# Fitting an antibody to an iron-only hydrogenase system regulator

How can one binding surface accommodate carboxylates, an arginine, polar amides and exposed aromatic rings? A mostly helical site on the iron-only hydrogenase system regulator from Bacillota presents all of these close together. Covering its nonpolar parts also risks stripping water from polar groups, which then need new partners.

The target sequence, which may be one domain of the protein: MEKDTAKEAAKEATKLAVIAIVVECEESVRELNELLHGWSNYIIGRMGIPHRERNVSLISIAMDAPADVISALSGNLGRINGVSAKVAYSKMPQQPVR

The starting binder, an antibody Fv: VH: QVQLQESGPGLVKPSETLSLTCTVSGFPVSKSNWHWVRQAPGKGLEWLGVIDHNGDTYYNTPFTSRLTISVDTSKNQFSLKLSSVTAADTAVYYCARERYLSFQHWGQGTLVTVSS VL: EIVLTQSPDFQSVTPKEKVTITCRASQSVLFLLHWYQQKPDQSPKLLIKHAKTLMSGIPSRFSGSGSGTDFTLTINSLEAEDAATYYCQQAHTDVFTFGQGTKLEIK

Every structure and outcome here comes from computation, and none from measurement. Residues are numbered sequentially along each chain, without a standard antibody scheme. Each trial is made from, and compared with, the best design so far, called the parent sequence.

## Trial 1: heavy-chain Y100->R

Heavy-chain Y100, in CDR-H3, lies against target E31 and E34, and its backbone hydrogen-bonds to E31. Is Y100->R an upgrade?

No, it is predicted to be a large downgrade. The variant has no reliable modelled placement on the target. Arginine looks like a natural partner for two glutamates, but the fit of the ring may matter more here than opposite charge.

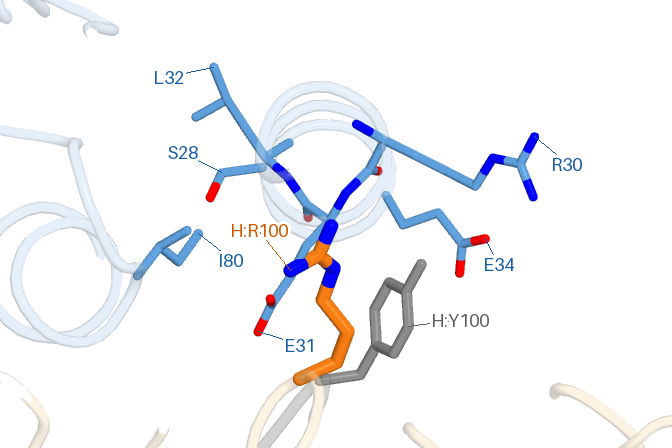
Heavy-chain Y100->R is overlaid on the parent's pose, with the old side chain gray, the new one orange and target residues, including R30, E31 and E34, blue. Here and below, any dashes link polar atoms that lie close in one sampled model; the text follows the consensus of the predictions, so the two can differ.

## Trial 2: light-chain F31->N

Light-chain F31, in CDR-L1, rests on target G38 and W39. Is F31->N good or bad for binding?

Very bad, according to the prediction, and the binding arrangement becomes uncertain. Glycine leaves an open patch on the target helix that a phenyl ring can cover. A small polar amide probably covers it poorly.

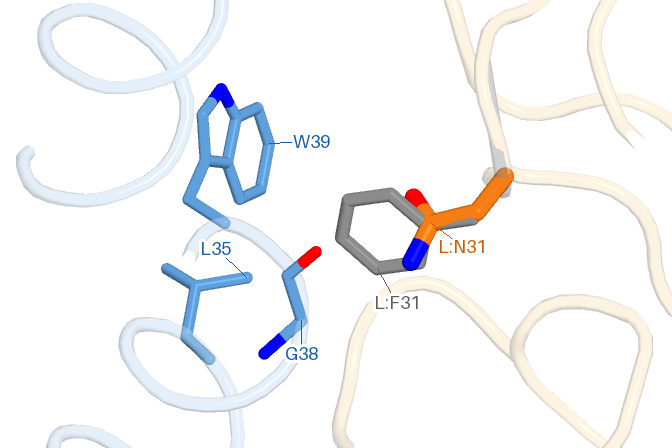
Light-chain F31->N is overlaid on the parent's pose beside target L35, G38 and W39.

## Trial 3: light-chain L30->I

Light-chain L30, also in CDR-L1, contacts target W39. Does L30->I push affinity up or down?

Down, in the prediction, with no dependable picture of the new contacts. Isoleucine is as large as leucine but branches nearer the backbone, so the difficulty is likely one of shape.

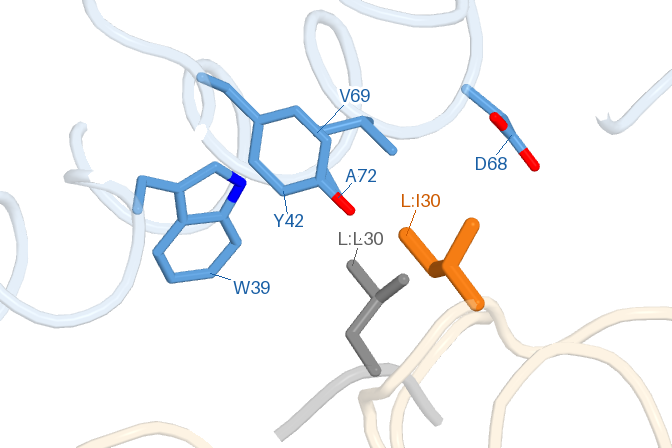
Light-chain L30->I appears with target W39, Y42, D68, V69 and A72.

## Trial 4: light-chain K49->H

Light-chain K49, a framework residue, forms a salt bridge with target E34. Is K49->H an upgrade?

No, a predicted downgrade. The complex cannot be modelled with confidence. Histidine is shorter than lysine and mostly uncharged at neutral pH, which probably makes it a poorer partner for the carboxylate.

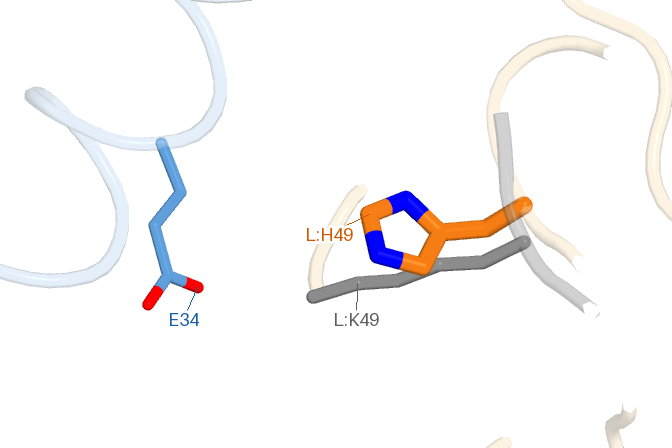
Light-chain K49->H is shown with target E34.

## Trial 5: heavy-chain Y100->S/L101->W

In CDR-H3, heavy-chain Y100 lies against target E31 and E34, while heavy-chain L101 meets target N76 and R79. Is Y100->S/L101->W good or bad for binding?

Neither, as predicted binding stays about level, and the parent sequence is kept. Heavy-chain S100 retains only the backbone hydrogen bond to target E31. The new tryptophan reaches target E31, L35, N76 and I80, hydrogen-bonding to both the backbone and side chain of N76.

Elsewhere, light-chain L30 picks up target Y42 and light-chain H92 engages target A72 and N76, while heavy-chain K31 leaves target N81. The gains may offset the lost tyrosine packing, but neither mutation is tested alone.

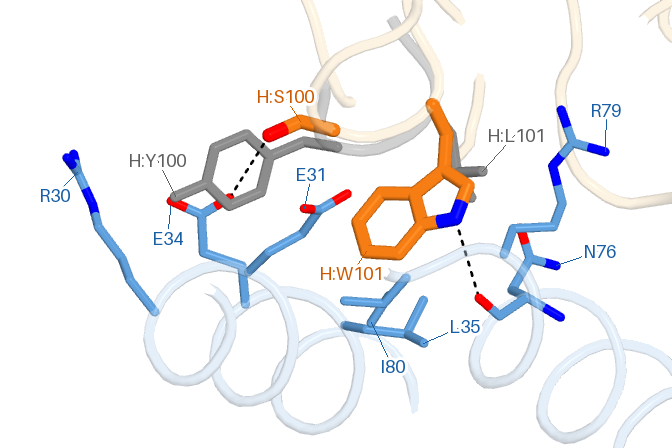
Heavy-chain Y100->S/L101->W appears among target residues including E31, E34, L35, N76 and I80.

## Trial 6: light-chain F31->Y

The ring of light-chain F31 covers target G38 and W39, and tyrosine adds a hydroxyl to it. Does F31->Y move affinity up or down?

Sharply down, by computation, leaving no trustworthy bound structure. The hydroxyl may crowd the helix or be buried without a partner. Together with the asparagine result, this suggests a preference for a fully nonpolar ring.

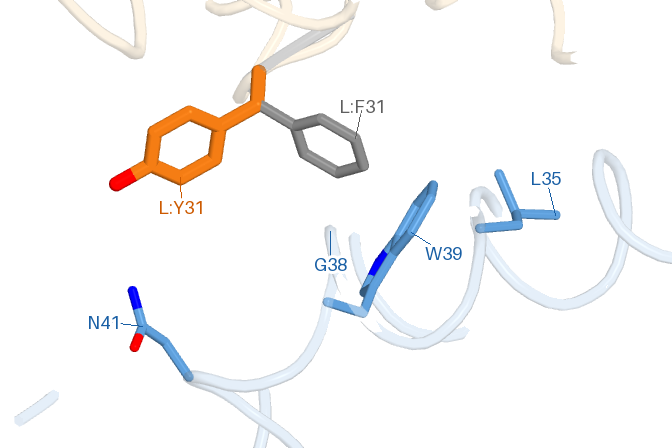
Light-chain F31->Y is overlaid on the parent's pose near target L35, G38, W39 and N41.

## Trial 7: heavy-chain N33->V

Heavy-chain N33, in CDR-H1, hydrogen-bonds to the backbone of target R79. Is N33->V an upgrade?

No, a computed downgrade, and the antibody's placement is unresolved. Valine is similar in size, but its side chain cannot hydrogen-bond, which plausibly accounts for the decline.

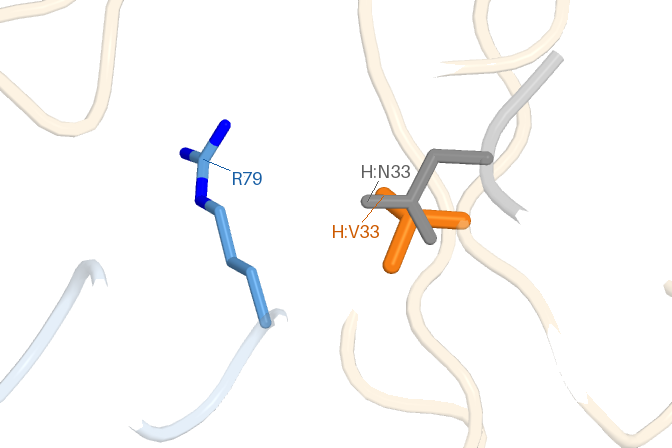
Heavy-chain N33->V is shown with target R79.

## Trial 8: heavy-chain Y100->W

Heavy-chain Y100 sits against target E31 and E34, and tryptophan offers a larger aromatic surface. Is Y100->W good or bad for binding?

Bad, by a wide predicted margin. No convincing complex emerges. Aromatic character alone seems insufficient, perhaps because the broader indole does not fit where tyrosine does.

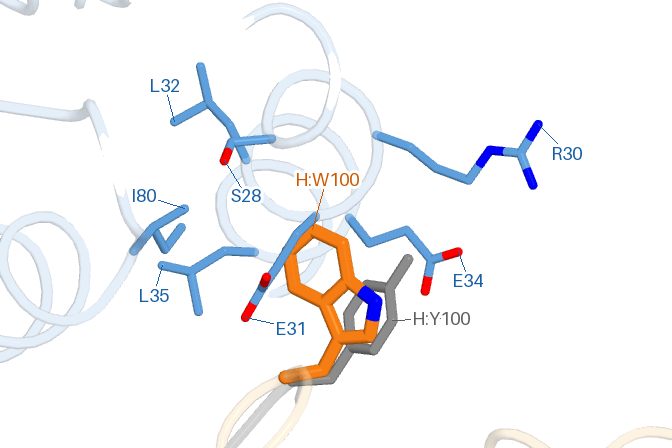
Heavy-chain Y100->W is overlaid on the parent's pose among target residues including R30, E31, E34 and L35.

## Trial 9: heavy-chain N33->G

Heavy-chain N33 reaches the backbone of target R79 with its amide, whereas glycine has no side chain. Does N33->G send affinity up or down?

Far down, the prediction says, and the new contacts cannot be assigned. Like valine, glycine lacks the amide. It may also leave a gap and loosen the loop, which would fit the larger penalty.

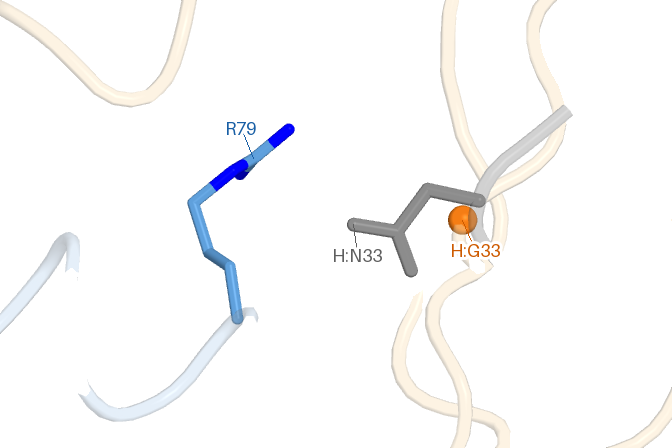
Heavy-chain N33->G appears beside target R79.

## Trial 10: light-chain D94->K

Light-chain D94, in CDR-L3, forms a salt bridge with target R79. Is the charge reversal D94->K an upgrade?

Yes, a large predicted upgrade, and it enters the parent sequence. The lysine only grazes target R79 and the salt bridge is gone, so the contacts do not explain the gain. One possibility is that the arginine is already served by heavy-chain E98, and that a less negative antibody suits a site with several acidic residues.

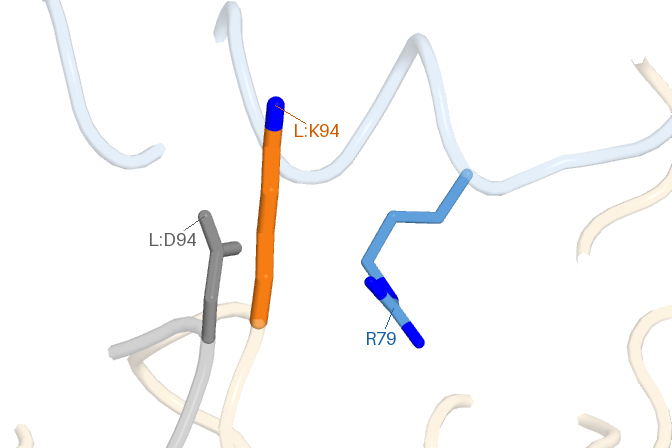
Light-chain D94->K is shown with target R79.

## Trial 11: heavy-chain N33->D/Y100->S

Heavy-chain N33 bonds to the backbone of target R79. Heavy-chain Y100 now contacts target R30 as well as E31 and E34. Is N33->D/Y100->S good or bad for binding?

Very bad in the model, with no settled arrangement of the partners. Aspartate cannot donate a side-chain hydrogen bond, and serine gives up the ring, this time without a new tryptophan next door. Either or both could be responsible.

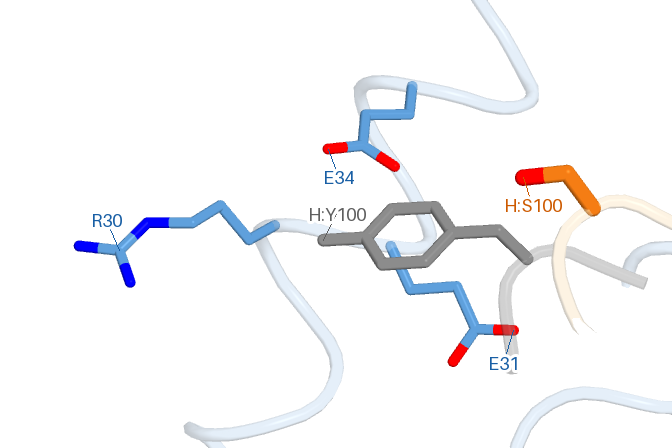
Heavy-chain Y100->S appears with target R30, E31 and E34.

## Trial 12: heavy-chain R99->S/Y100->F

In CDR-H3, heavy-chain R99 only brushes target E27 and E31, while heavy-chain Y100 lies across target R30, E31 and E34. Does R99->S/Y100->F push affinity up or down?

Down, as predicted for the pair. Heavy-chain S99 skims target E31. The phenylalanine keeps the backbone hydrogen bond and the packing against both glutamates, but no longer rests on target R30. The cost could come from the missing hydroxyl, from losing a positive charge near acidic residues, or from both.

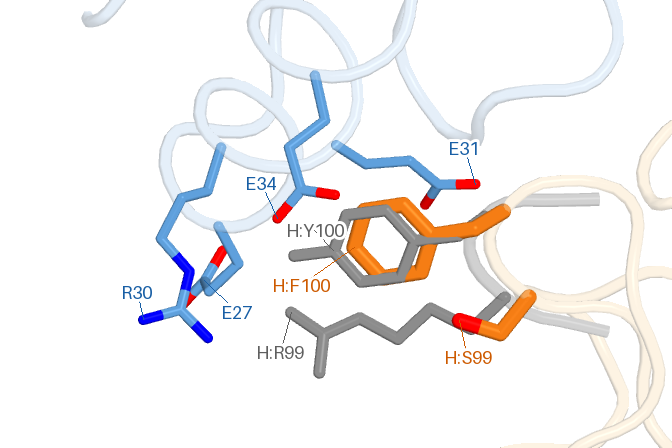
Heavy-chain R99->S/Y100->F is shown with target E27, R30, E31 and E34.

## Trial 13: heavy-chain D52->L/light-chain A91->S

Heavy-chain D52, in CDR-H2, has no consistent target contact, and light-chain A91, in CDR-L3, just reaches target N76. Is D52->L/A91->S an upgrade?

Yes, a predicted upgrade, and both mutations are carried forward. The new leucine grazes target R79, the serine grazes target N76, and heavy-chain L101 loses its packing against target R79. These contacts explain little. Removing another negative charge may help, but the two mutations' effects cannot be separated.

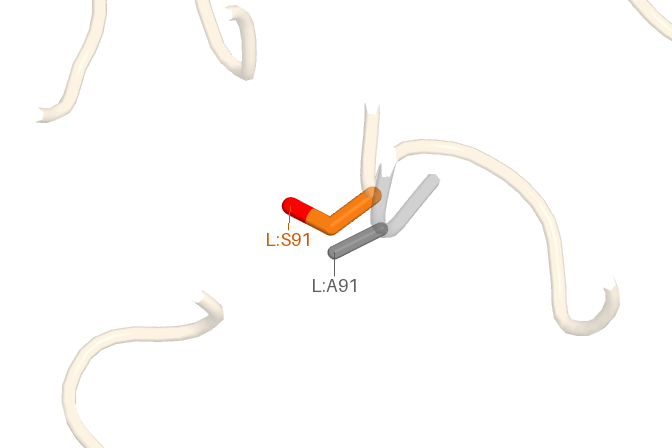
Light-chain A91->S is shown with no target residue near enough to draw.

## Trial 14: light-chain H92->Y

Light-chain H92, in CDR-L3, makes only marginal contact with target A72. Is H92->Y good or bad for binding?

Good, by prediction, and it joins the parent sequence. The tyrosine settles against target W39 and A72, and its backbone hydrogen-bonds to target N76. Other packing appears too: heavy-chain L52 with target R79, light-chain L30 with target Y42, and light-chain F31 with target L35. The larger ring probably fills space beside the target tryptophan and helps seat the surrounding loops.

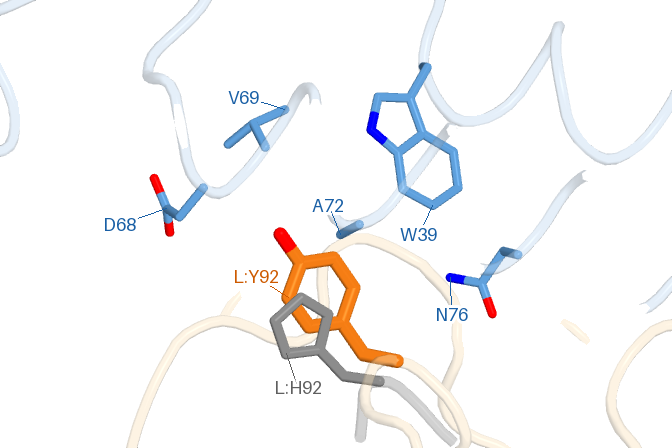
Light-chain H92->Y appears with target W39, D68, V69, A72 and N76.

## Trial 15: light-chain K49->D

Light-chain K49 still pairs with target E34 from the framework. Does the charge reversal K49->D move affinity up or down?

Steeply down, in the prediction. The aspartate finds no lasting contact, heavy-chain Y100 loses its backbone bond to target E31, and light-chain F31 parts from target L35. Replacing attraction with repulsion likely explains why the penalty is larger than with histidine. A new hydrogen bond from heavy-chain H53 to the backbone of target I80 does not appear to compensate.

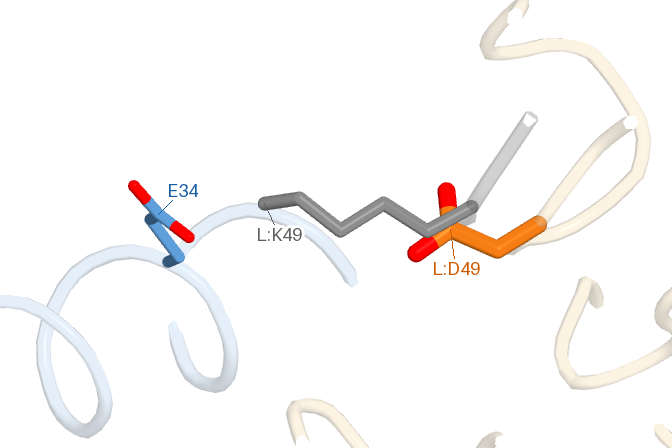
Light-chain K49->D is shown with target E34.

## Trial 16: heavy-chain K31->S

Heavy-chain K31, in CDR-H1, leans on N81 in a target loop. Is K31->S an upgrade?

No, more of a predicted sidegrade, so the parent sequence keeps lysine. Serine hardly reaches target N81, which suggests that this packing contributes little.

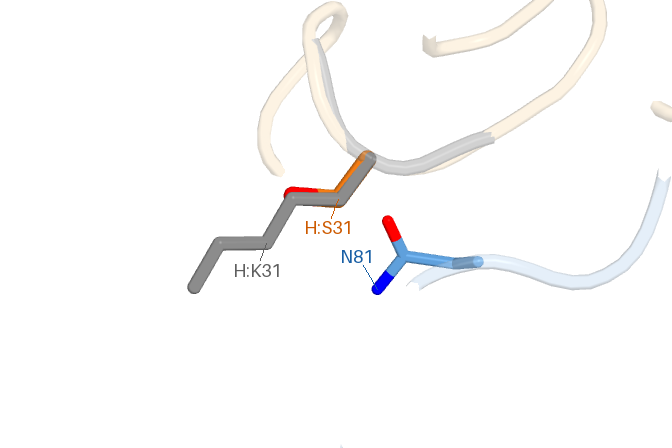
Heavy-chain K31->S appears beside target N81.

## Trial 17: light-chain Y92->Q

Light-chain Y92 contacts target W39 and A72, with a backbone hydrogen bond to target N76. Is Y92->Q good or bad for binding?

Bad, as computed, so tyrosine stays. Glutamine only skims target A72 and N76, and light-chain L30 loses target Y42. Heavy-chain L52 and H53 stop packing against target R79, although the histidine gains a bond to its backbone. A flexible amide, like the earlier histidine at this position, apparently fills the space less well than tyrosine.

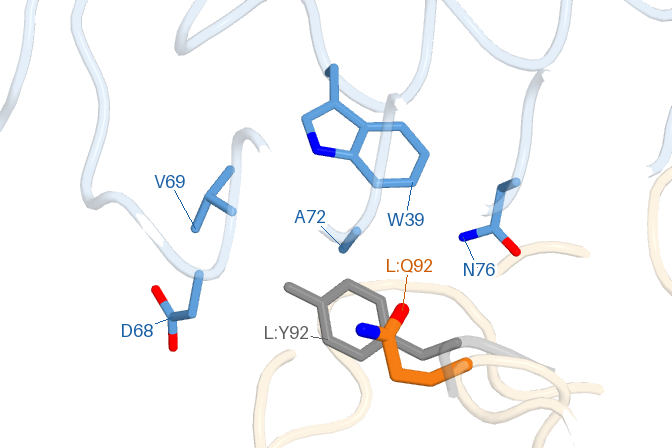
Light-chain Y92->Q is shown with target W39, D68, V69, A72 and N76.

## Trial 18: light-chain F96->Q

Light-chain F96, in CDR-L3, rests against target R79. Does F96->Q push affinity up or down?

Neither direction, it seems from the prediction, and phenylalanine is retained. Glutamine makes only slight contact with target R79. Heavy-chain L101 regains its packing on that arginine, while heavy-chain K31 loses target N81. The leucine may be making up for the missing ring.

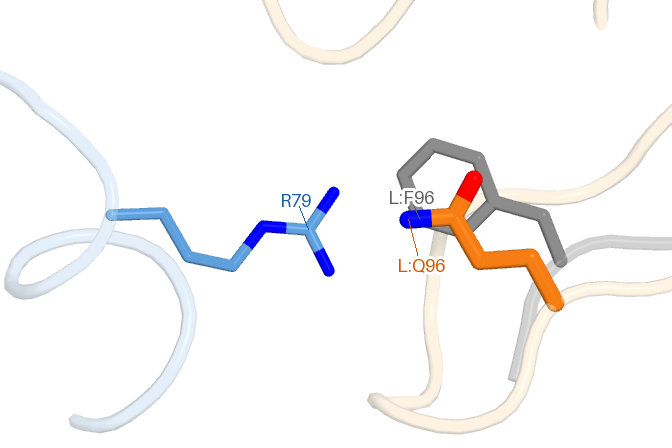
Light-chain F96->Q appears beside target R79.

## The resulting design and what the target favors

The best design is the one made in trial 14. It carries heavy-chain D52->L and light-chain A91->S/H92->Y/D94->K, has a confidently modelled interface, and is predicted to be far better than the start.

Its sequence: VH: QVQLQESGPGLVKPSETLSLTCTVSGFPVSKSNWHWVRQAPGKGLEWLGVILHNGDTYYNTPFTSRLTISVDTSKNQFSLKLSSVTAADTAVYYCARERYLSFQHWGQGTLVTVSS VL: EIVLTQSPDFQSVTPKEKVTITCRASQSVLFLLHWYQQKPDQSPKLLIKHAKTLMSGIPSRFSGSGSGTDFTLTINSLEAEDAATYYCQQSYTKVFTFGQGTKLEIK

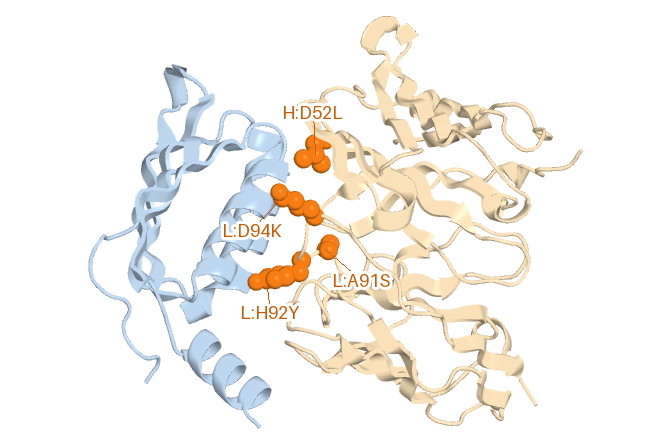
The whole final complex is shown with the target pale blue, the binder pale orange and the side chains that differ from the start as orange spheres.

Around target W39, the predictions favor closely shaped nonpolar and aromatic side chains: light-chain L30, F31 and Y92, with light-chain L32 also in contact. Even near relatives fare worse, such as isoleucine at light-chain 30 or tyrosine at light-chain 31.

At target E31 and E34, they favor tyrosine at heavy-chain 100 for packing and lysine at light-chain 49 for the salt bridge. Arginine and tryptophan are disfavored at the former, and histidine and especially aspartate at the latter. Serine at heavy-chain 100 holds level only in the variant with tryptophan beside it.

At target R79, they favor the hydrogen-bonding amide of heavy-chain N33. Heavy-chain E98 supplies a salt bridge and heavy-chain L52 and H53 add packing, though none of these three is tested alone. Light-chain F96 here, and heavy-chain K31 at nearby target N81, each tolerate a polar replacement. Lysine is strongly preferred to aspartate at light-chain 94, so a salt bridge is not automatically worth keeping. Overall, the predictions favor a binder that covers the aromatic patch snugly, keeps its partners for target E34 and the R79 backbone, and avoids surplus negative charge.